User: What chemical problem does a nanobody face on RusA, a prophage-encoded Holliday junction resolvase from Halanaerobium?

The target sequence: MEKFGFVVAGRPVPAQRMTQKSKWTKRARKSLQYQRDIAWLWKKASKGKKLKGDLKLSCEFYFNDKRHGDLSNLVKAVEDGLQYANAFDNDKQIKRYGKTGIFFDDEPRVVIRIEEI

The starting nanobody: QVQLVESGGGLVQAEGSLRLSCLVSGDPNFPLLNGWYRQAPGKQREFVARIENGSTILYADSVRGRFTISKDNSKKTLYLQMGSLQPEDTAVYYCRLISLSEYWGQGTQVTVSS

Predicted structure:
């Protein structure tokens, strides 16, 4: 049973809807960069492993103010980043969420755990 | 069990220098963020400096150019070199490590006299 965890520093950035026109916006570029940061840290934590079978994903999002995006879009950004890193073949493999939510702390970050179940 | 132990604080004259150390004992799972914070009497704890993702360094505006954060992974030690110290730098300085869990040291007092 494979189990991995890592932390992404900085204010969590939600997934954005990407159209031909919107992909060049500052907001869209920021969202894509955040997902690339997730992918890079996944590869360091996992040594590039691909998870197989059913998965449980946990995402603790920490903000230093009450101005934050929707939880569903924040989780989507993590899933998209992990998909980009080839952490799994298909996000249908994610069958369960563990500790996942919006929390408040003076160091904005996301704590990500993923494991085979 | 992870513990953080600060040392190197003390009394120093204005314009002087001090080097703080933070020894990490135990085995943090995936240390991502190492930082220094400080708390002056009657004030909130504030950010001083941090190293993110093992390479990105950030400083509070009030210390940029005077303080230098570094780490030695082989010694499991985080450092804060403090130069050009001023009385307003007087505070208890705390080491913080964020991995999958969060850890704080007990603090070390720095006092800068006029």
């Amino acid at each position: 049973m494979e189990k991995f965890g890592f932390v992404v520093a900085g204010r969590p950035v939600p997934a954005q809807r990407m159209t031909q026109k919107s992909k060049w916006t500052k907001r869209a570029r920021k969202s894509l960069q955040y997902q690339r940061d997730i992918a890079w840290l996944w590869k360091k934590a996992s040594k590039g492993k691909k998870l197989k079978g059913d998965l449980k994903l946990s995402c603790e999002f920490y903000f230093n103010d009450k101005r934050h995006g929707d939880l569903s879009n924040l989780v989507k950004a993590v899933e998209d980043g992990l998909q980009y890193a080839n952490a799994f073949d298909n996000d249908k493999q994610i069958k369960r969420y563990g500790k996942t939510g919006i929390f408040f702390d003076d160091e904005p970050r996301v704590v990500i755990r993923i494991e085979e179940i | 069990q992870v513990q953080l132990v600060e040392s190197g604080g003390g009394l120093v004259q204005a314009e002087g220098s001090l080097r703080l150390s933070c020894l990490v004992s135990g085995d943090p799972n995936f240390p991502l963020l190492n930082g220094w914070y400080r708390q002056a009497p009657g004030k909130q704890r504030e950010f001083v400096a941090r190293i993110e993702n093992g390479s990105t360094i950030l400083y509070a505006d009030s210390v940029r150019g005077r303080f230098t954060i570094s780490k030695d992974n082989s010694k499991k030690t985080l450092y804060l070199q403090m130069g050009s110290l001023q009385p307003e730098d007087t505070a208890v300085y705390y080491c913080r490590l964020i991995s999958l869990s969060e850890y704080w040291g007990q603090g070390t007092q720095v006092t800068v006299s006029s």

Reply: The site mixes greasy and charged side chains, so a binder must bury nonpolar surface without stranding charges away from water. All structures and binding changes here are computed, not measured. Numbering runs sequentially along each chain, not by an antibody scheme. Each round mutates the template, the best binder so far.

User: The first round changes S to D at position 99 and L to A at 100, in CDR3. The starting pose is too uncertain to assign contacts. Does this variant enhance binding?

Reply: No, it reduces predicted binding, and the template stays. The pose remains uncertain, so no contact explains the drop.

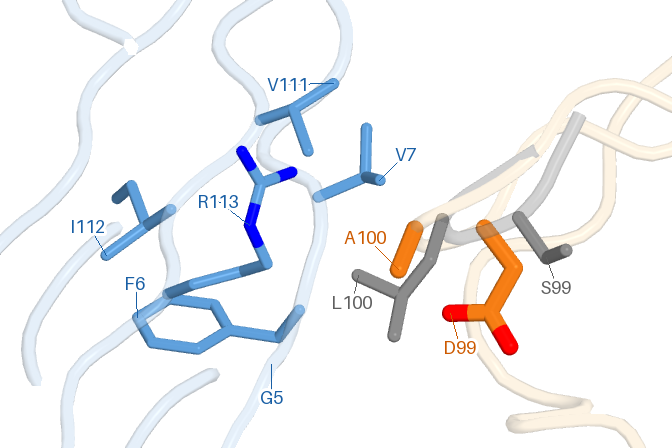
S99D and L100A near target G5, F6 and V7, with old side chains gray, new ones orange and target residues blue. The close-ups each come from a single predicted structure, whose polar contacts are dashed; a bond that most other predictions lack is treated as absent in the text.

User: Does binding get worse or better with L to A at 100 plus S to R at 101, again without known contacts?

Reply: Worse, the model predicts, and still with no reliable pose. Both rounds shorten L100, but neither isolates that mutation.

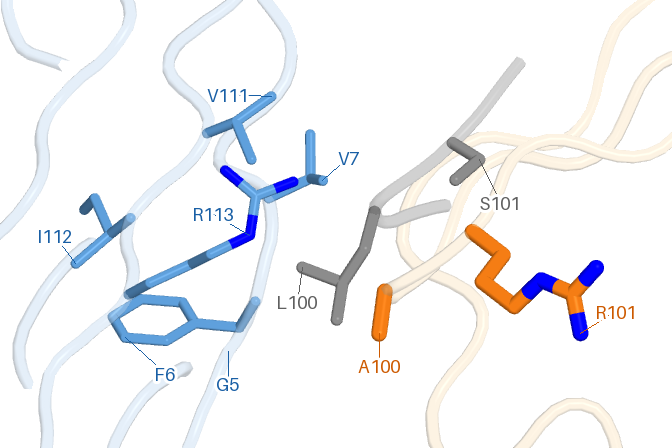
L100A and S101R near target G5, F6 and V7.

User: Is binding worse or better with E to D at position 52, in CDR2, whose contacts are also unknown?

Reply: Better, as modelled, and this becomes the template. A credible pose emerges, though D52 has no consistent partner in it. Perhaps the shorter acid suits the loop's shape.

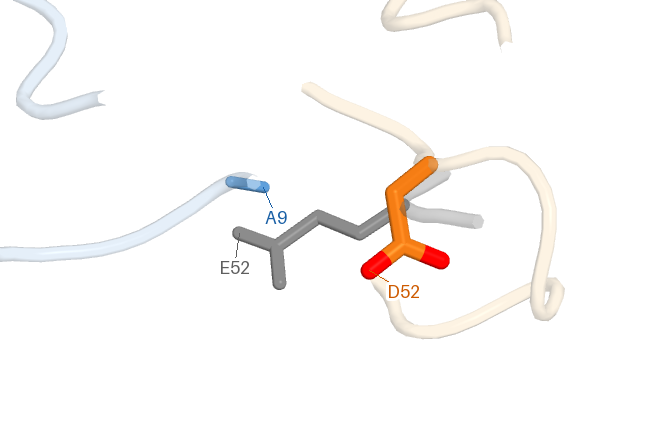
E52D near target A9.

User: Next come P to F at 31, in CDR1, and L to A at 100. P31 rests on target F6, V7 and L41. L100 lies against target G5 and F6, and its backbone hydrogen-bonds to target R113. Is this variant predicted to bind more strongly?

Reply: No, it appears to bind far more weakly, and the pose becomes unreliable. Alanine would cover less of the target's strand, though either mutation could be responsible.

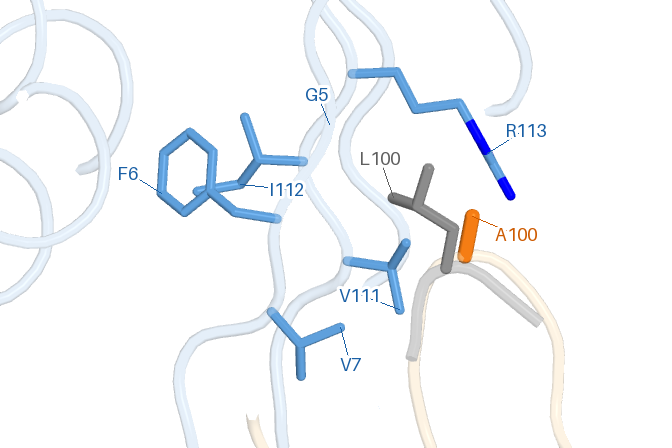
L100A near target G5, F6 and R113.

User: Rate P to F at 31 with S to D at 99, where serine only grazes target V7 and V111: helps, hurts, or neutral?

Reply: Neutral in the prediction, so the template stands. F31 finds no lasting contact, and D99 just brushes target V7. Since F31 is tolerated here, suspicion for the previous loss shifts toward A100.

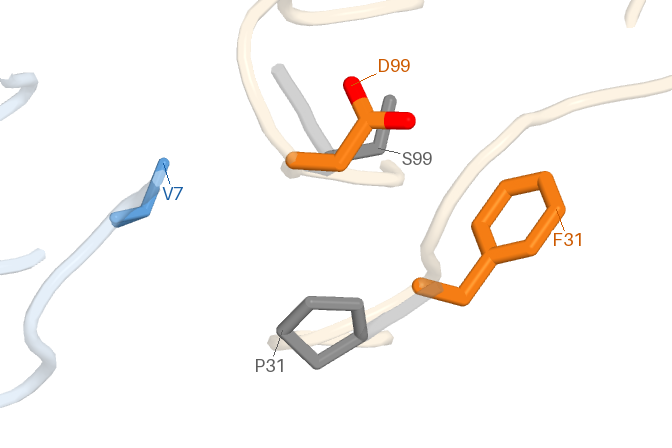
P31F and S99D with target V7, the old binder laid onto the new pose.

User: Take N to Y at 53, in CDR2, and L to Y at 100. N53 has no regular partner, while L100 covers target G5 and F6. Does this make a better binder?

Reply: No, a far worse one by prediction, with no dependable pose. Either bulky ring might crowd the interface.

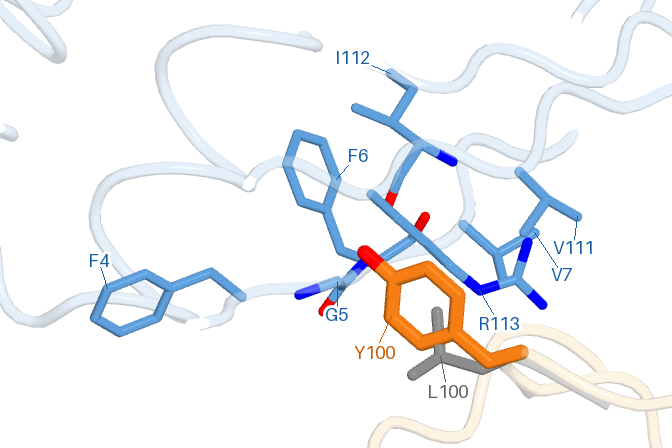
L100Y near target G5, F6 and R113, laid onto the template's pose.

User: Now L to F at 33, in CDR1, and E to G at 102, in CDR3. L33 touches target E107, and E102 sits near the like charge of target D105. Does this enhance binding?

Reply: No, predicted binding falls sharply and the pose is lost. Any relief from repulsion seems outweighed, perhaps by a poorly fitting ring or a floppier CDR3.

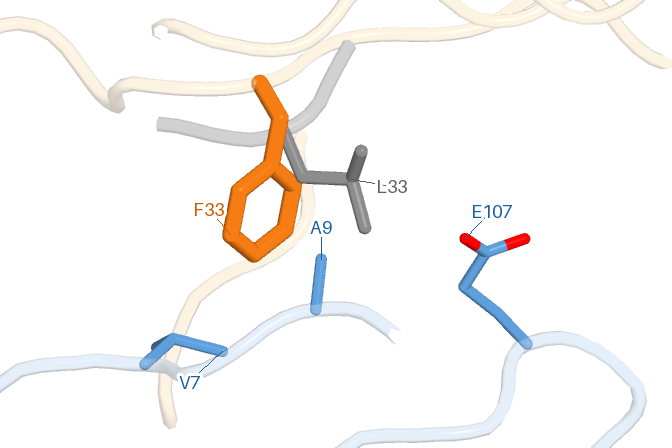
L33F near target V7, A9 and E107, laid onto the template's pose.

User: Does binding get worse or better with L to H at 33 and R to S at 50, in CDR2? Both original residues touch target E107, R50 through a salt bridge.

Reply: Worse, most likely, and the model cannot place the binder reliably. Serine cannot replace that charge pairing, and histidine is more polar than leucine, so both are plausible causes.

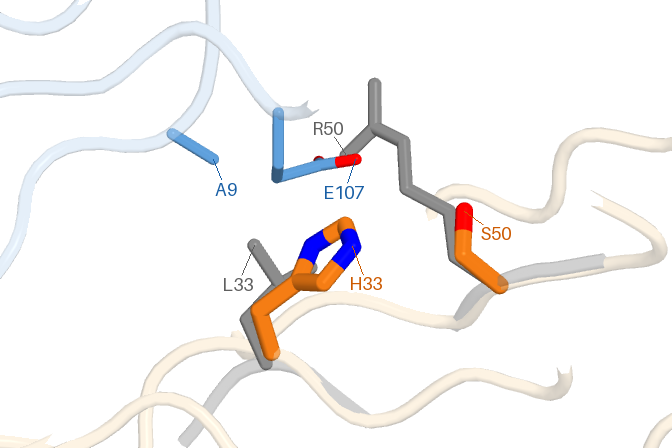
L33H and R50S near target A9 and E107, laid onto the template's pose.

User: Consider L to M at 33, beside target E107, and R to K at 96, in CDR3. R96 forms salt bridges with target D105 and D106 but also lies near target R109. Worse or better?

Reply: Worse, as computed, with an uncertain pose. Lysine keeps the charge, so arginine's reach and forked hydrogen bonding may matter, or methionine may fit less well.

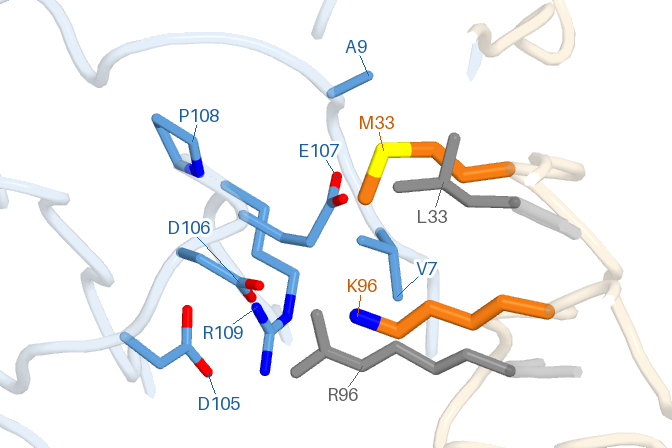
L33M and R96K near target D105, D106, E107 and R109.

User: Next are G to L at 54, in CDR2, and S to D at 99. G54 has no stable contact, and S99 skims target V7 and V111. Is stronger binding predicted?

Reply: Yes, it appears to bind far more strongly, and both mutations enter the template. L54 settles against D37, W40 and L41 on a target helix. The binder's D52 now meets target A9, and its N53 touches target L41 and hydrogen-bonds to the backbone of target V7. L100 loses its backbone bond to target R113. D99 still only brushes V7, so burial of the new leucine is the likelier cause, though it is not tested alone.

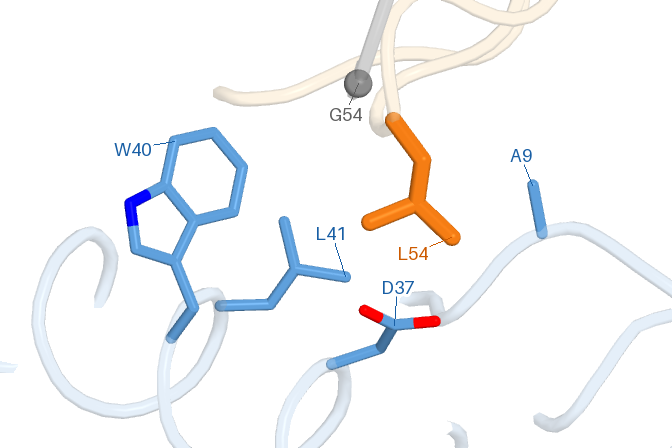
G54L against target D37, W40 and L41, with the old binder laid onto the new pose.

User: Rate R to E at 96, where arginine now pairs with target D106 and E107: helps, hurts, or neutral?

Reply: It hurts badly in the prediction, leaving no trustworthy pose. The reversal probably turns attraction to this acidic loop into repulsion.

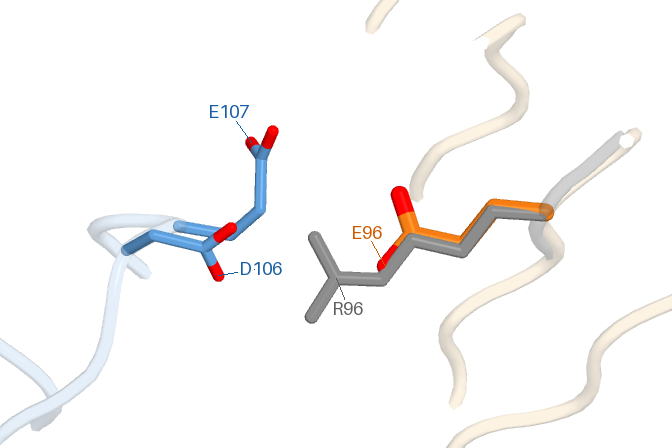
R96E near target D106 and E107, laid onto the template's pose.

User: L33 now nestles against target V7, A9 and R109. Does L to I at 33 make a better binder?

Reply: Yes, the model says it does, and I33 is carried forward. It keeps those contacts and adds target E107, although the binder's R96 loses its salt bridge to that residue. Isoleucine is no larger but branches closer to the backbone, so shape probably explains the gain.

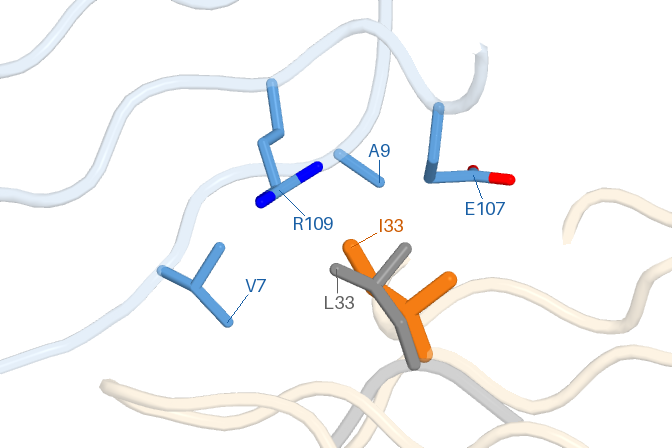
L33I among target V7, A9, E107 and R109.

User: Then P to N at 28 and P to F at 31, both in CDR1. P28 has no persistent contact, while P31 touches target L41 and K44. Does this enhance binding?

Reply: Yes, it enhances predicted binding, and both join the template. F31 lies against target W40 and K44, while N28 stays uninvolved. The binder gives up I33's contact with target V7, Y37's hydrogen bond to target E107 and R96's bridge to target D105. F31 brought no gain in its earlier pairings, so its aromatic contact may depend on the pose adopted since, or on removing the other proline.

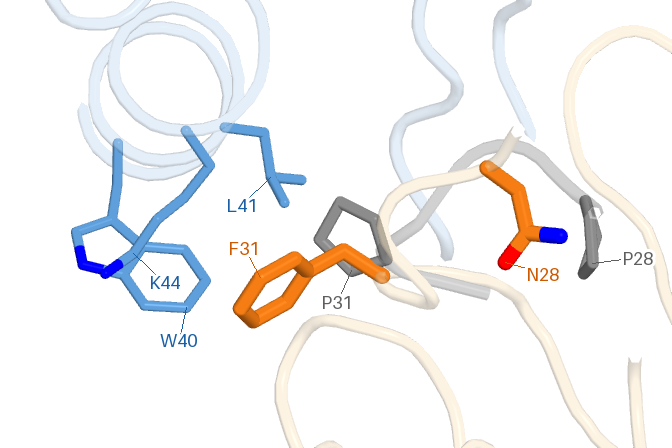
P31F and P28N, with target W40, L41 and K44.

User: Does binding get worse or better with L to Y at 54, where leucine sits on target D37, W40 and L41?

Reply: Much worse, most likely, so leucine stays. Y54 reaches D37 and W40 but not L41. The binder's N53 also loses target L41 and its hydrogen bond to the backbone of target A9. New contacts with the acidic loop do not compensate. The larger ring seems to dislodge its neighbour.

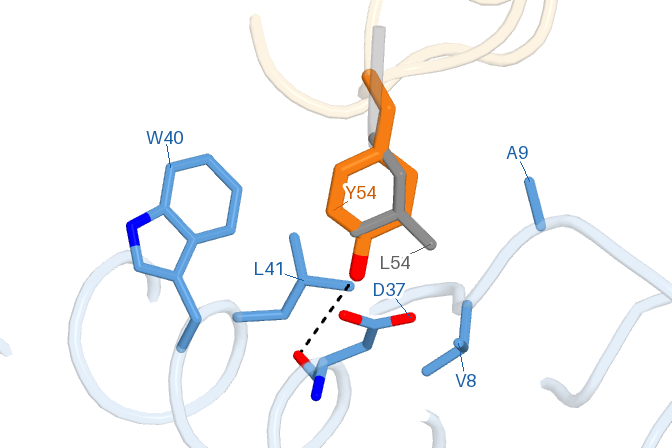
L54Y near target A9, D37, W40 and L41.

User: Try N to A at 53 with L to A at 100. N53 hydrogen-bonds to the backbone of target V7 and A9 and touches target L41, while L100 covers target G5 and F6. Worse or better?

Reply: Far worse, as modelled, with no convincing pose. Losing both side chains plausibly frees two holds on the same target strand, but their shares cannot be separated.

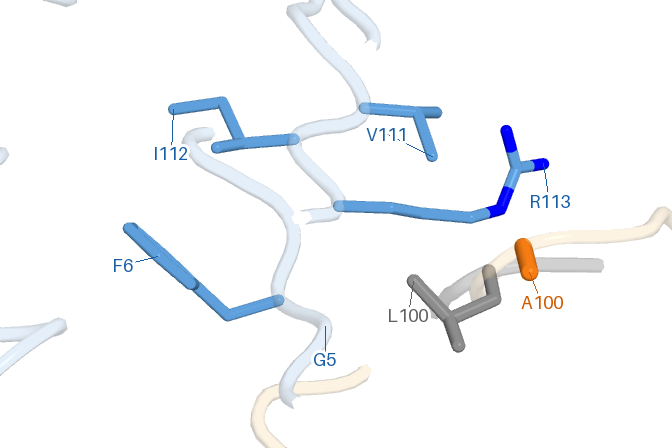
L100A near target G5 and F6.

User: What about I to T at 57, in CDR2, with S to R at 101? Neither original residue holds a contact. Is stronger binding predicted?

Reply: No, it appears to bind more weakly. Neither new residue engages the target, and the binder's F31 slips off target W40. The effect seems indirect, and the contacts do not reveal its cause.

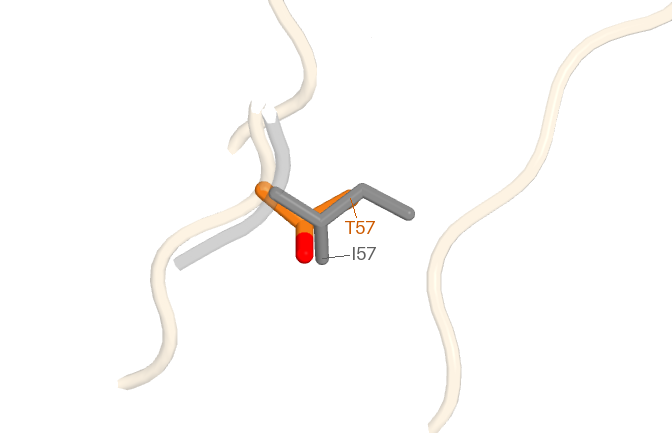
I57T, with no target residue close enough to draw.

User: Rate N to G at 53 alone, where asparagine bonds to the backbone of target V7 and A9 and touches L41: helps, hurts, or neutral?

Reply: It hurts greatly in the prediction. G53 makes only glancing contact with target W40 and L41, and the binder's F31 leaves W40. I33 regains target V7 and the binder's Y37 regains target E107, without rescuing it. The asparagine amide probably fastens CDR2 to the strand, consistent with the losses in the tyrosine and alanine variants.

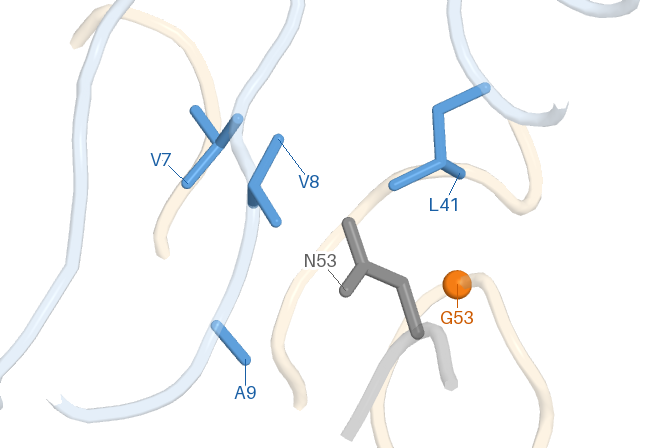
N53G near target V7, A9 and L41.

User: Which design is best overall?

Reply: The one carrying P28N, P31F, L33I, E52D, G54L and S99D. It has a confidently modelled interface and is predicted to bind far better than the start.

Its sequence: QVQLVESGGGLVQAEGSLRLSCLVSGDNNFFLINGWYRQAPGKQREFVARIDNLSTILYADSVRGRFTISKDNSKKTLYLQMGSLQPEDTAVYYCRLIDLSEYWGQGTQVTVSS

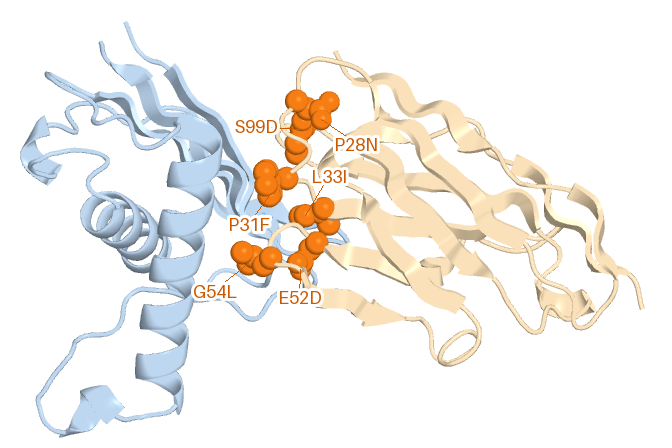
The final complex, target pale blue and binder pale orange, with side chains that differ from the start as orange spheres.

User: So what does this target want from a binder?

Reply: On the target's helix, the predictions favor leucine at binder position 54 against D37, W40 and L41, and, less certainly, phenylalanine at 31 against W40 and K44. Along the target's strand, they favor asparagine at 53 bonding to the backbone of V7 and A9, a short acid at 52 beside A9, and leucine at 100 over G5 and F6.

Around the target's acidic loop, they favor arginines at binder positions 50 and 96, pairing with E107 and D106 respectively. Isoleucines at 33 and 98 lie against target E107 and R109, though 98 is never varied.

The clearest things to avoid are an acid at 96, tyrosine at 54 and glycine at 53. Replacing L100 or R50, or putting arginine at 101, also looks unfavorable, but those predictions come only from paired mutations.